Designing a nanobody against a Microbacteriaceae response regulator

The target is a response regulator transcription factor from Microbacteriaceae, possibly a single domain of it.

Target sequence: LIATAAPHLGGRQTDDAERALADLTAREREIFQLIGQGRTNGEIAAALHLSDSTVKAHVGRVLSKLELRNRVDAVIRAYELGVVGH

Starting nanobody, numbered sequentially along the chain: QVKLEESGGGLVQAGRSLRLSCAASEHAFSSPLLGWFRQAPGKERESVAVILPIAEFTSYADSVKGRFTISRDNAKKTLYLQMNSLKPEDTAVYYCAAFDSSKGRFASWGQGTQVTVSS

Predicted structure:
Amino acid sequence: LIATAAPHLGGRQTDDAERALADLTAREREIFQLIGQGRTNGEIAAALHLSDSTVKAHVGRVLSKLELRNRVDAVIRAYELGVVGH
Amino acid sequence: QVKLEESGGGLVQAGRSLRLSCAASEHAFSSPLLGWFRQAPGKERESVAVILPIAEFTSYADSVKGRFTISRDNAKKTLYLQMNSLKPEDTAVYYCAAFDSSKGRFASWGQGTQVTVSS
Repeated sequence: LIATAAPHLGGRQTDDAERALADLTAREREIFQLIGQGRTNGEIAAALHLSDSTVKAHVGRVLSKLELRNRVDAVIRAYELGVVGH
Repeated sequence: QVKLEESGGGLVQAGRSLRLSCAASEHAFSSPLLGWFRQAPGKERESVAVILPIAEFTSYADSVKGRFTISRDNAKKTLYLQMNSLKPEDTAVYYCAAFDSSKGRFASWGQGTQVTVSS
């Protein structure tokens, strides 16, 4: 474990987030974090240089993989996992 | 421990509107995430709507989208839920809640206000 990479991020949050997000691709993790920050699909599309339809598809996959019913629950989950910062 | 107090519930006919209010302490109101939840008889509590602290972003459960609006008044430290076009399926106890970052969950809850929608 590299101390400078995860020095004391509260082991529970870091370990829980890593296990919870294990099935997400890197792009899906980016989208999940942006959902938690309150970005709309249009804002996510602009930030990641994707079409709106591509973002919608990724959001659907994130919801499915995390077993979330809707976007509200995705926002809440992002806060619970501590991945909203930055 | 905190001070979230819902009001505005009651009995209302389907198709009508209600506005719920949630008076919050300054500490609870400054939470990074505020929301409304509901629990119908025999069901698990479910999220209804959330708002992020700058009031620039809101999100809604699919079942209420287009009918309900979450908002807040910073000066009054009050969270609102405007509920239009009510359906019997909206019958539930409604709770406002504030997220606690140190606990990683919604940890401050009101006592709830009953909304009953008759057909």

All structures and binding outcomes here are computed, and none has been measured in an experiment.

1. What happens when the starting nanobody receives L33I, F57N, S59R and F99L? Predicted binding is greatly reduced, so the start remains the current lead. In it, the binder's Leu33 rests against target Ile76 and Tyr79, Phe57 against Gly38, and Phe99 against Tyr79 and Glu80, while Ser59 grazes Arg71 and Val72. The new design cannot be placed reliably. Losing aromatic rings and putting an arginine near Arg71 are both plausible causes.

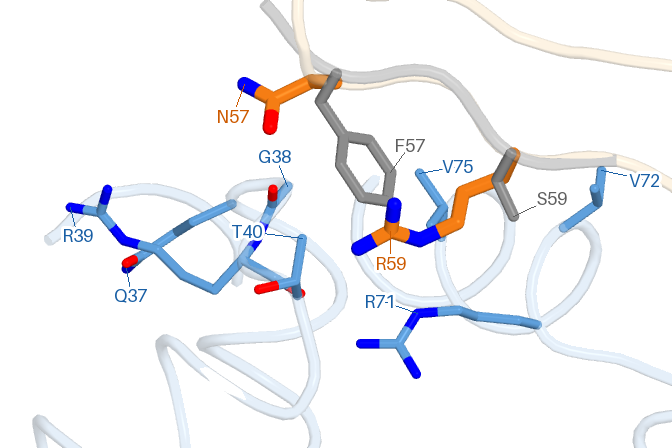
S59R and F57N overlaid on the starting pose near target Gly38, Arg71 and Val72, with old side chains gray, new ones orange and target residues blue. Here and below, any dashes link polar atoms that lie close in one sampled model; the discussion ignores those that don't recur across predictions.

2. How does a design with L33F, V50A and F57L fare? It is expected to be a much weaker binder and is dropped. The binder's Val50, in CDR2, normally covers target Val72 and Ile76. Alanine may leave a gap there, and leucine offers target Gly38 no flat ring, but the modelled complex is too uncertain to confirm either idea.

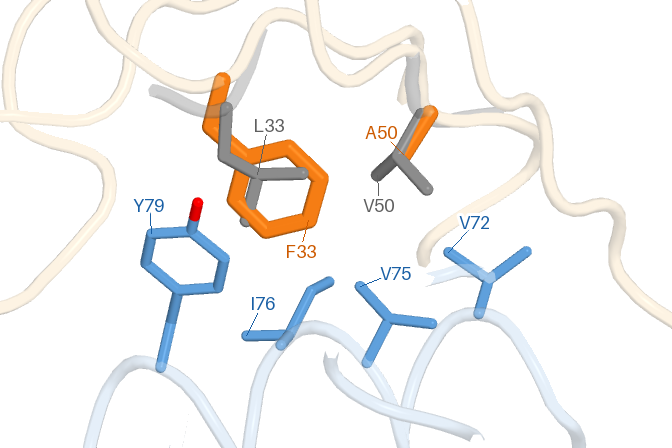
L33F and V50A with target Val72, Val75, Ile76 and Tyr79.

3. What does L33P do on its own? It is predicted to impair binding, and leucine stays. In CDR1, the binder's Pro33 still meets target Tyr79 but no longer reaches Ile76, and binder Val50 trades Ile76 for Val75. Proline's short ring and constrained backbone probably fit this hydrophobic patch less well.

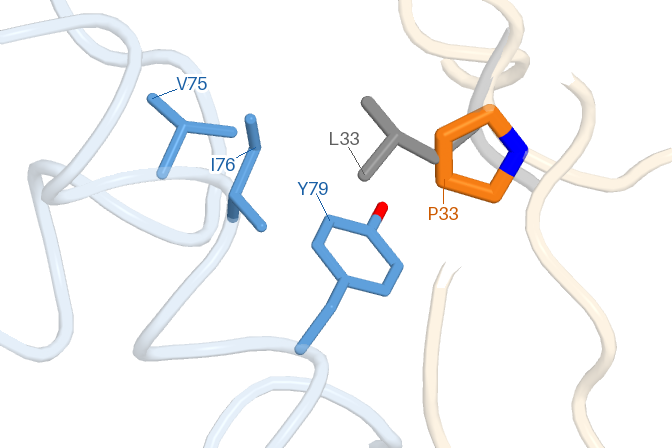
L33P with target Val75, Ile76 and Tyr79.

4. What is the effect of G104R in CDR3? Predicted binding is improved, and this design becomes the current lead. The binder's Gly104 only brushed target Glu80, whereas Arg104 lies along Glu80, Leu81 and Gly82 and hydrogen-bonds to the backbone of Leu81. A long, positive side chain seems to suit this helix end, with its acidic residue and backbone carbonyls.

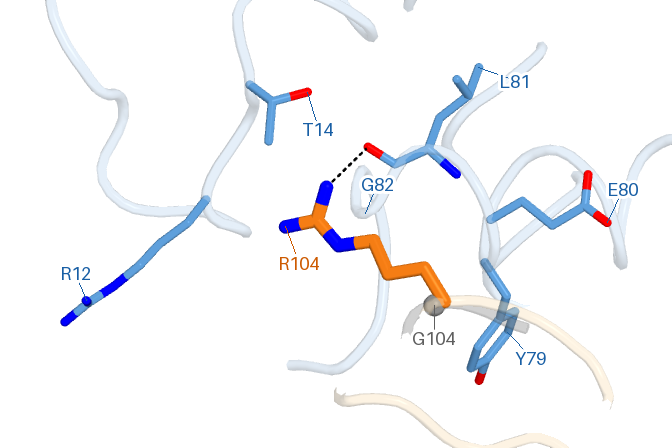
G104R with target Glu80, Leu81 and Gly82.

5. Where do L33F, S59I and R104N take the current lead? The modelled interface deteriorates, so none is kept. The binder's Phe33 adds target Val75 to its partners, and Ile59 settles against Arg71 and Val72. However, binder Pro32 loses Tyr79, and Asn104 gives up Leu81 and Gly82, keeping Glu80 and hydrogen-bonding to Gln13. The added hydrophobic contact apparently does not make up for these losses.

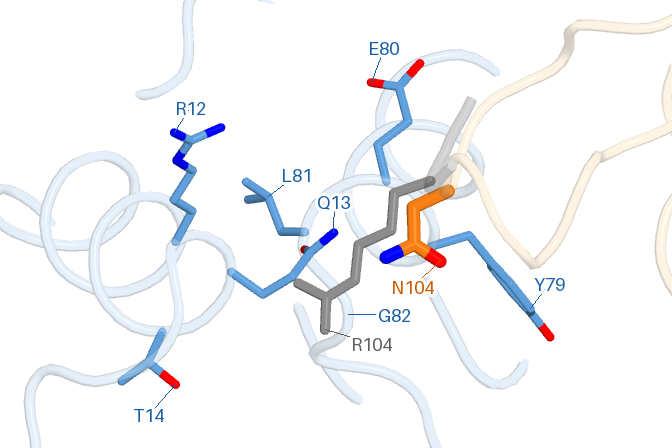
R104N with target Gln13, Glu80, Leu81 and Gly82.

6. What follows from L52A, F57R, R104G and F106Y? Together they are predicted to diminish binding sharply and are discarded. In the current lead, the binder's Leu52 touches target Tyr79, Phe57 touches Gly38 and Phe106 touches Ile76. The design alters all of these and undoes the helpful Arg104. No dependable binding mode emerges, and the individual effects cannot be separated.

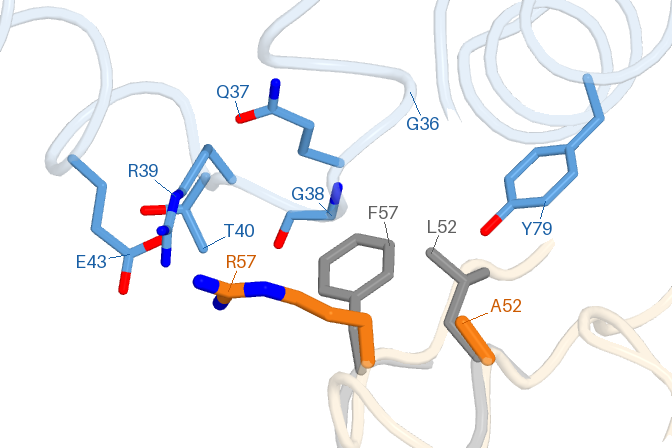
F57R and L52A overlaid on the current lead's pose near target Gln37, Gly38 and Tyr79.

7. How do V50L, L52V and R104N work together? Predicted binding is greatly reduced, and the current lead stands. The binder's Leu50 keeps target Val72 and Ile76 and, like Phe57, picks up Val75. But Val52 hardly reaches Tyr79, and Asn104 hydrogen-bonds to Gln13 while leaving Glu80, Leu81 and Gly82. Weaker contact around the end of this target helix may explain the decline.

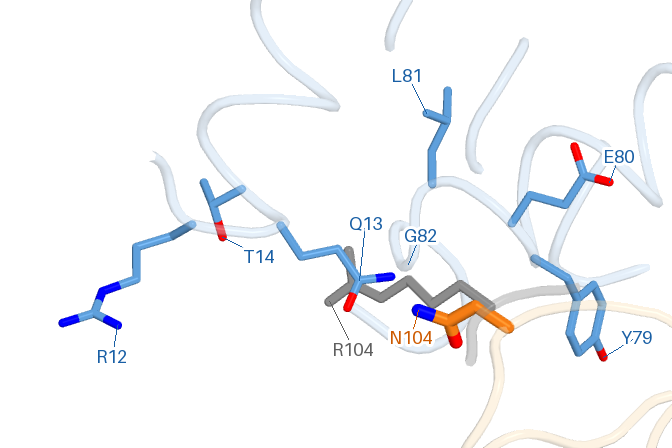
R104N with target Gln13, Glu80, Leu81 and Gly82.

8. What comes of L52N, A55S and S101K? The modelled interface improves greatly, and all three pass into a new current lead. Where Leu52 simply leaned on target Tyr79, the binder's Asn52 hydrogen-bonds to it, and Phe57 extends onto Gln37 and Val75. Ser55 loses alanine's faint contact with Gln37, and position 101 has no lasting contact before or after. Tyrosine can take a polar partner as well as hydrophobic ones, so Asn52 is a likely contributor, though it is not tested alone.

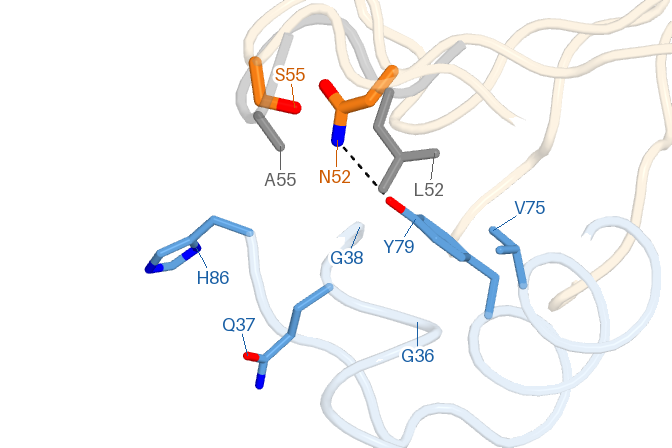
L52N and A55S with target Gln37, Val75 and Tyr79.

9. What do P53R, E56G, S59E and K103L bring? They are predicted to boost binding, and the design takes over as the current lead. The binder's Ser59 by now rests on target Val72; Glu59 spans Arg71, Val72 and Val75 and forms a salt bridge with Arg71. That charge pairing is the most visible explanation. The other replacements make no persistent target contact, but could act through loop shape or overall charge.

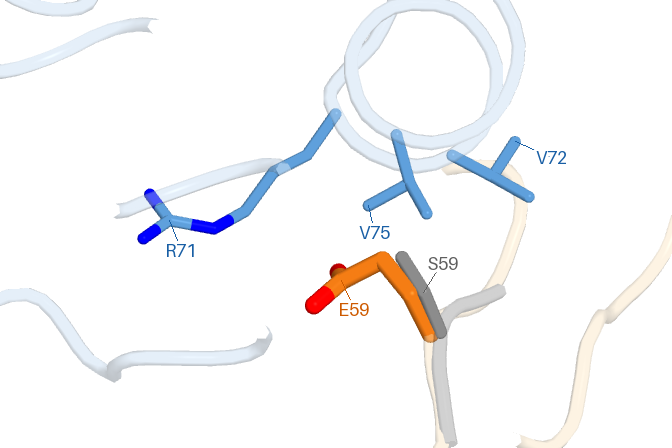
S59E with target Arg71, Val72 and Val75.

10. How does the current lead respond to L33F, N52D, F57L and E59G? The result is expected to be a far weaker binder and is set aside. The binder's Asp52 loses the hydrogen bond to target Tyr79, Leu57 leaves Gln37, Gly38 and Val75, and Gly59 cannot pair with Arg71. The nanobody shifts, and its framework residues Phe37 and Ser47 lose their contacts, including Ser47's hydrogen bond to target Asp73. Phe33 spreads over Val75, Ile76 and Tyr79, and CDR3 finds new contacts, but these evidently do not compensate.

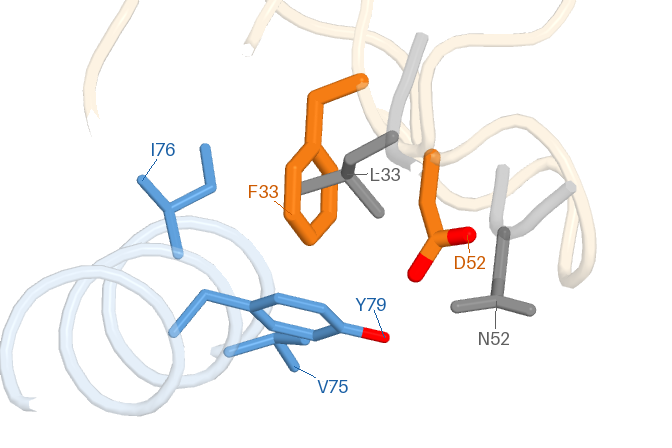
L33F and N52D with target Val75, Ile76 and Tyr79.

11. What about F57S alone? Predicted binding is reduced, so phenylalanine is retained. The binder's Phe57 covers target Gln37, Gly38 and Val75, while serine keeps only Gly38. Binder Leu33 and Val50 pick up Val75, but the salt bridge from framework Glu46 to target Arg69 disappears. A broad ring probably suits the open surface beside a glycine better than a small polar group does.

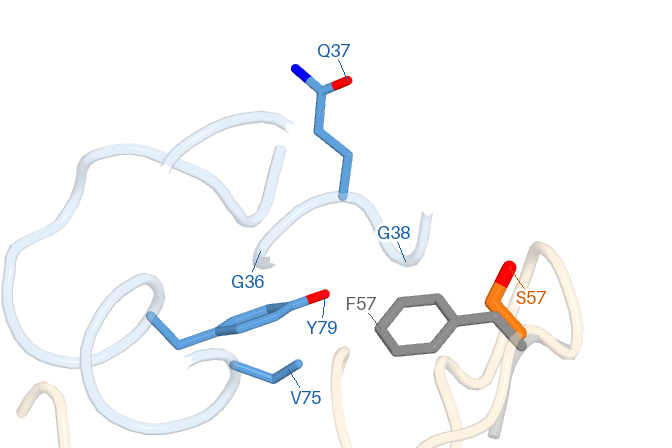
F57S with target Gln37, Gly38 and Val75.

12. What happens with L33Q, F99E and R104K? The combination is predicted to impair binding severely and is not adopted. The binder's Leu33 and Phe99 both lie against target Tyr79 in the current lead, and Arg104 now also reaches Gln13. The new design has no trustworthy placement. Polar replacements may leave the tyrosine ring poorly covered, and Glu99 could be repelled by target Glu80.

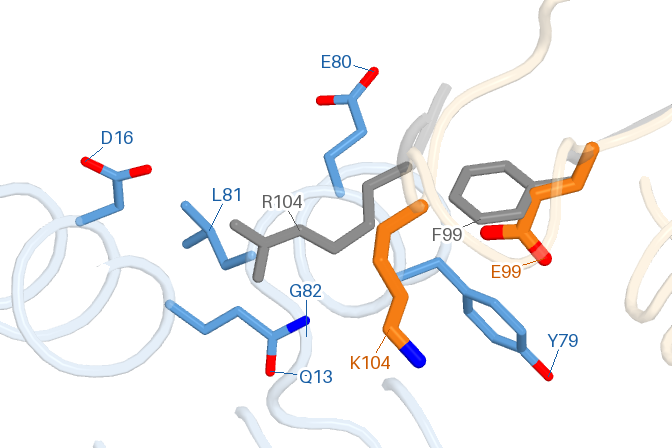
R104K and F99E overlaid on the current lead's pose near target Gln13, Tyr79 and Glu80.

13. How do A28I, L33M, S55N and E59S play out? The modelled interface deteriorates, leaving the current lead in place. The binder's Met33 keeps leucine's contact with target Tyr79, Ile28 stays clear of the target, and Asn55 just skims Gln37. The clearest loss is at Ser59, which retains Val72 but gives up Val75 and the Arg71 salt bridge. This supports a role for Glu59 without isolating it.

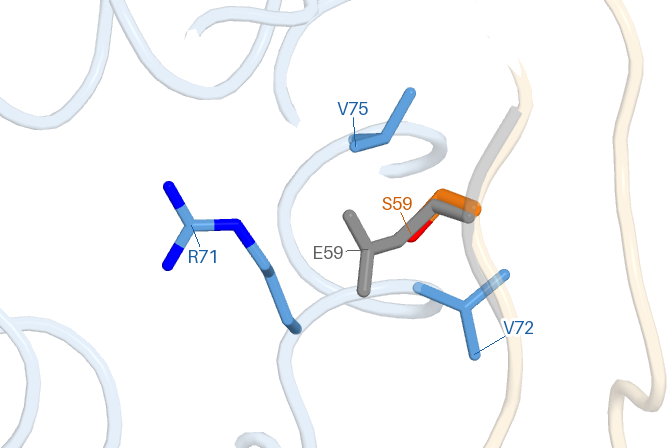
E59S with target Arg71, Val72 and Val75.

14. What does R104K do by itself? Predicted binding is essentially unchanged, and the current lead keeps its arginine. The binder's Lys104 loses target Gly82 and the backbone hydrogen bond to Leu81, but stays against Gln13 and Glu80 and hydrogen-bonds to Gln13. Length and positive charge may therefore matter more than one particular hydrogen bond. It also suggests that L33Q, F99E or both drive the decline in design 12.

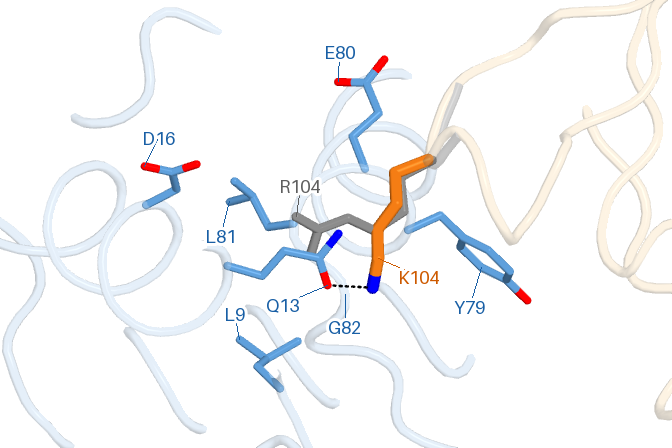
R104K with target Gln13, Glu80, Leu81 and Gly82.

15. What is the result of V50T, R104Y and F106G? Predicted binding is greatly reduced, and the design is passed over. Its position on the target is unresolved, so only the old contacts offer clues. On the binder, Thr50 would bring a hydroxyl to hydrophobic target Val72 and Ile76, Gly106 removes a ring from Ile76, and Tyr104 removes the positive charge near Glu80.

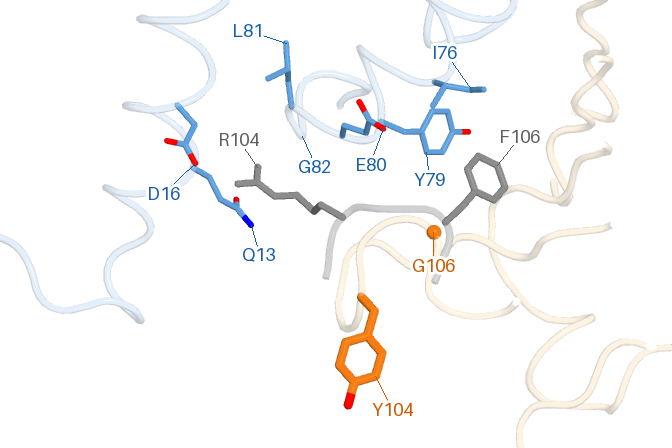
R104Y and F106G overlaid on the current lead's pose near target Ile76, Glu80 and Leu81.

16. Where do P32F, L33N, N52V and R104T lead? They are predicted to diminish binding steeply, and none is carried forward. In the current lead, the binder's Pro32 grazes target Tyr79, Leu33 rests on it and Asn52 hydrogen-bonds to it. Valine cannot make that bond, asparagine is a poor hydrophobic substitute, and Thr104 is short and uncharged. These remain possible causes, since no reliable complex is predicted.

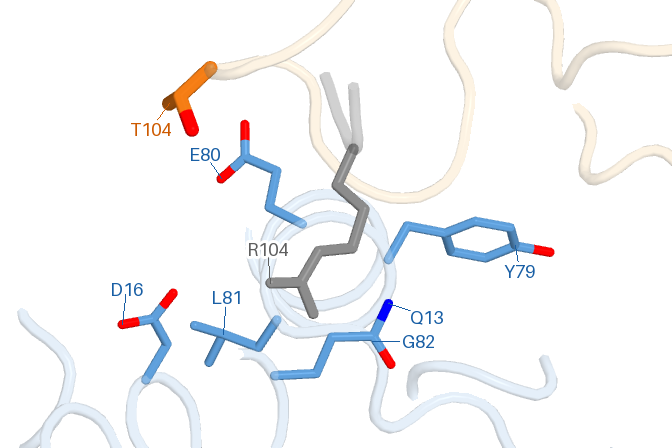
R104T overlaid on the current lead's pose near target Gln13, Glu80 and Leu81.

17. How does a design with V50F, E59D, R104M and F106D fare? It is expected to be a much weaker binder, with no well-defined arrangement on the target, and the current lead holds. The binder's Phe50 may crowd target Val72 and Ile76, and Asp106 would put a charge against Ile76. Asp59 has less reach toward Arg71, and Met104 lacks the charge that suits Glu80. Any of these could contribute.

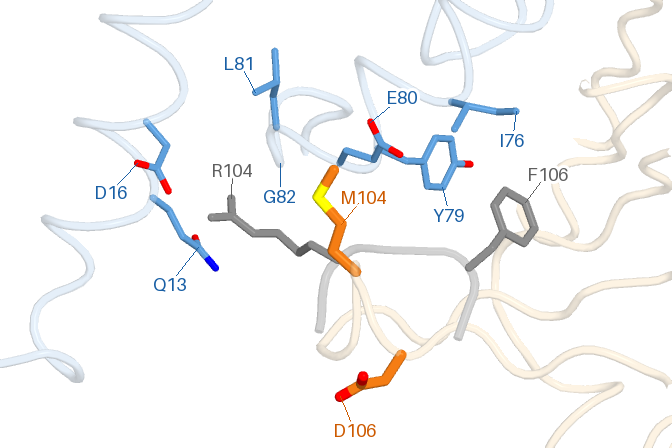
R104M and F106D overlaid on the current lead's pose near target Ile76, Glu80 and Leu81.

The best overall is design 9, which carries L52N, P53R, A55S, E56G, S59E, S101K, K103L and G104R. Its interface is modelled with confidence, and its predicted binding is greatly improved over the start.

Final sequence: QVKLEESGGGLVQAGRSLRLSCAASEHAFSSPLLGWFRQAPGKERESVAVINRISGFTEYADSVKGRFTISRDNAKKTLYLQMNSLKPEDTAVYYCAAFDKSLRRFASWGQGTQVTVSS

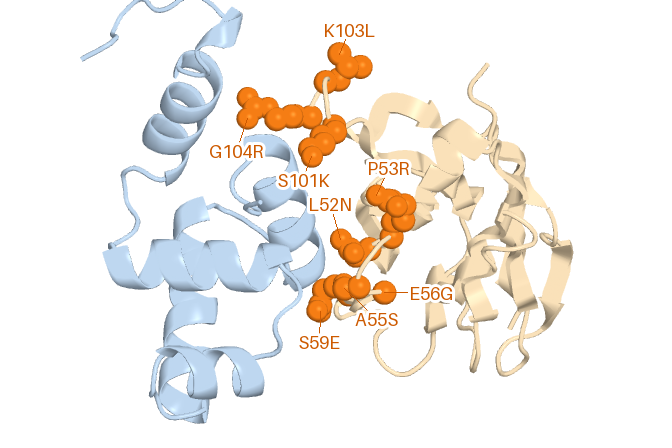
The whole final complex, with the target pale blue, the binder pale orange and side chains that differ from the start as orange spheres.

The predictions favor hydrophobic cover for the target helix bearing Val72, Val75, Ile76 and Tyr79. The binder's Leu33 and Phe99 meet Tyr79, Phe37 and Phe106 meet Ile76, and Val50 spans Val72 and Ile76. Binder Phe57 extends this cover to Gln37 and Gly38. Single replacements support leucine over proline at position 33 and phenylalanine over serine at 57.

Around that core, the predictions favor matched polar partners. Binder position 104 suits a long, positive arginine or lysine near target Glu80 and Gln13. Asn52 offers a hydrogen bond to target Tyr79 and Glu59 a salt bridge to Arg71, though each arrives alongside other replacements. In the binder's framework, Glu46 pairs with target Arg69 and Ser47 hydrogen-bonds to Asp73.

The predictions argue against making the core side chains smaller or polar, removing the acid at 59, or placing a short or neutral residue at 104. Most of these warnings come from combined replacements, so they say less about any single position. Extra hydrophobic bulk at 33 or 50 does not rescue predicted binding in any design that gives up contacts elsewhere.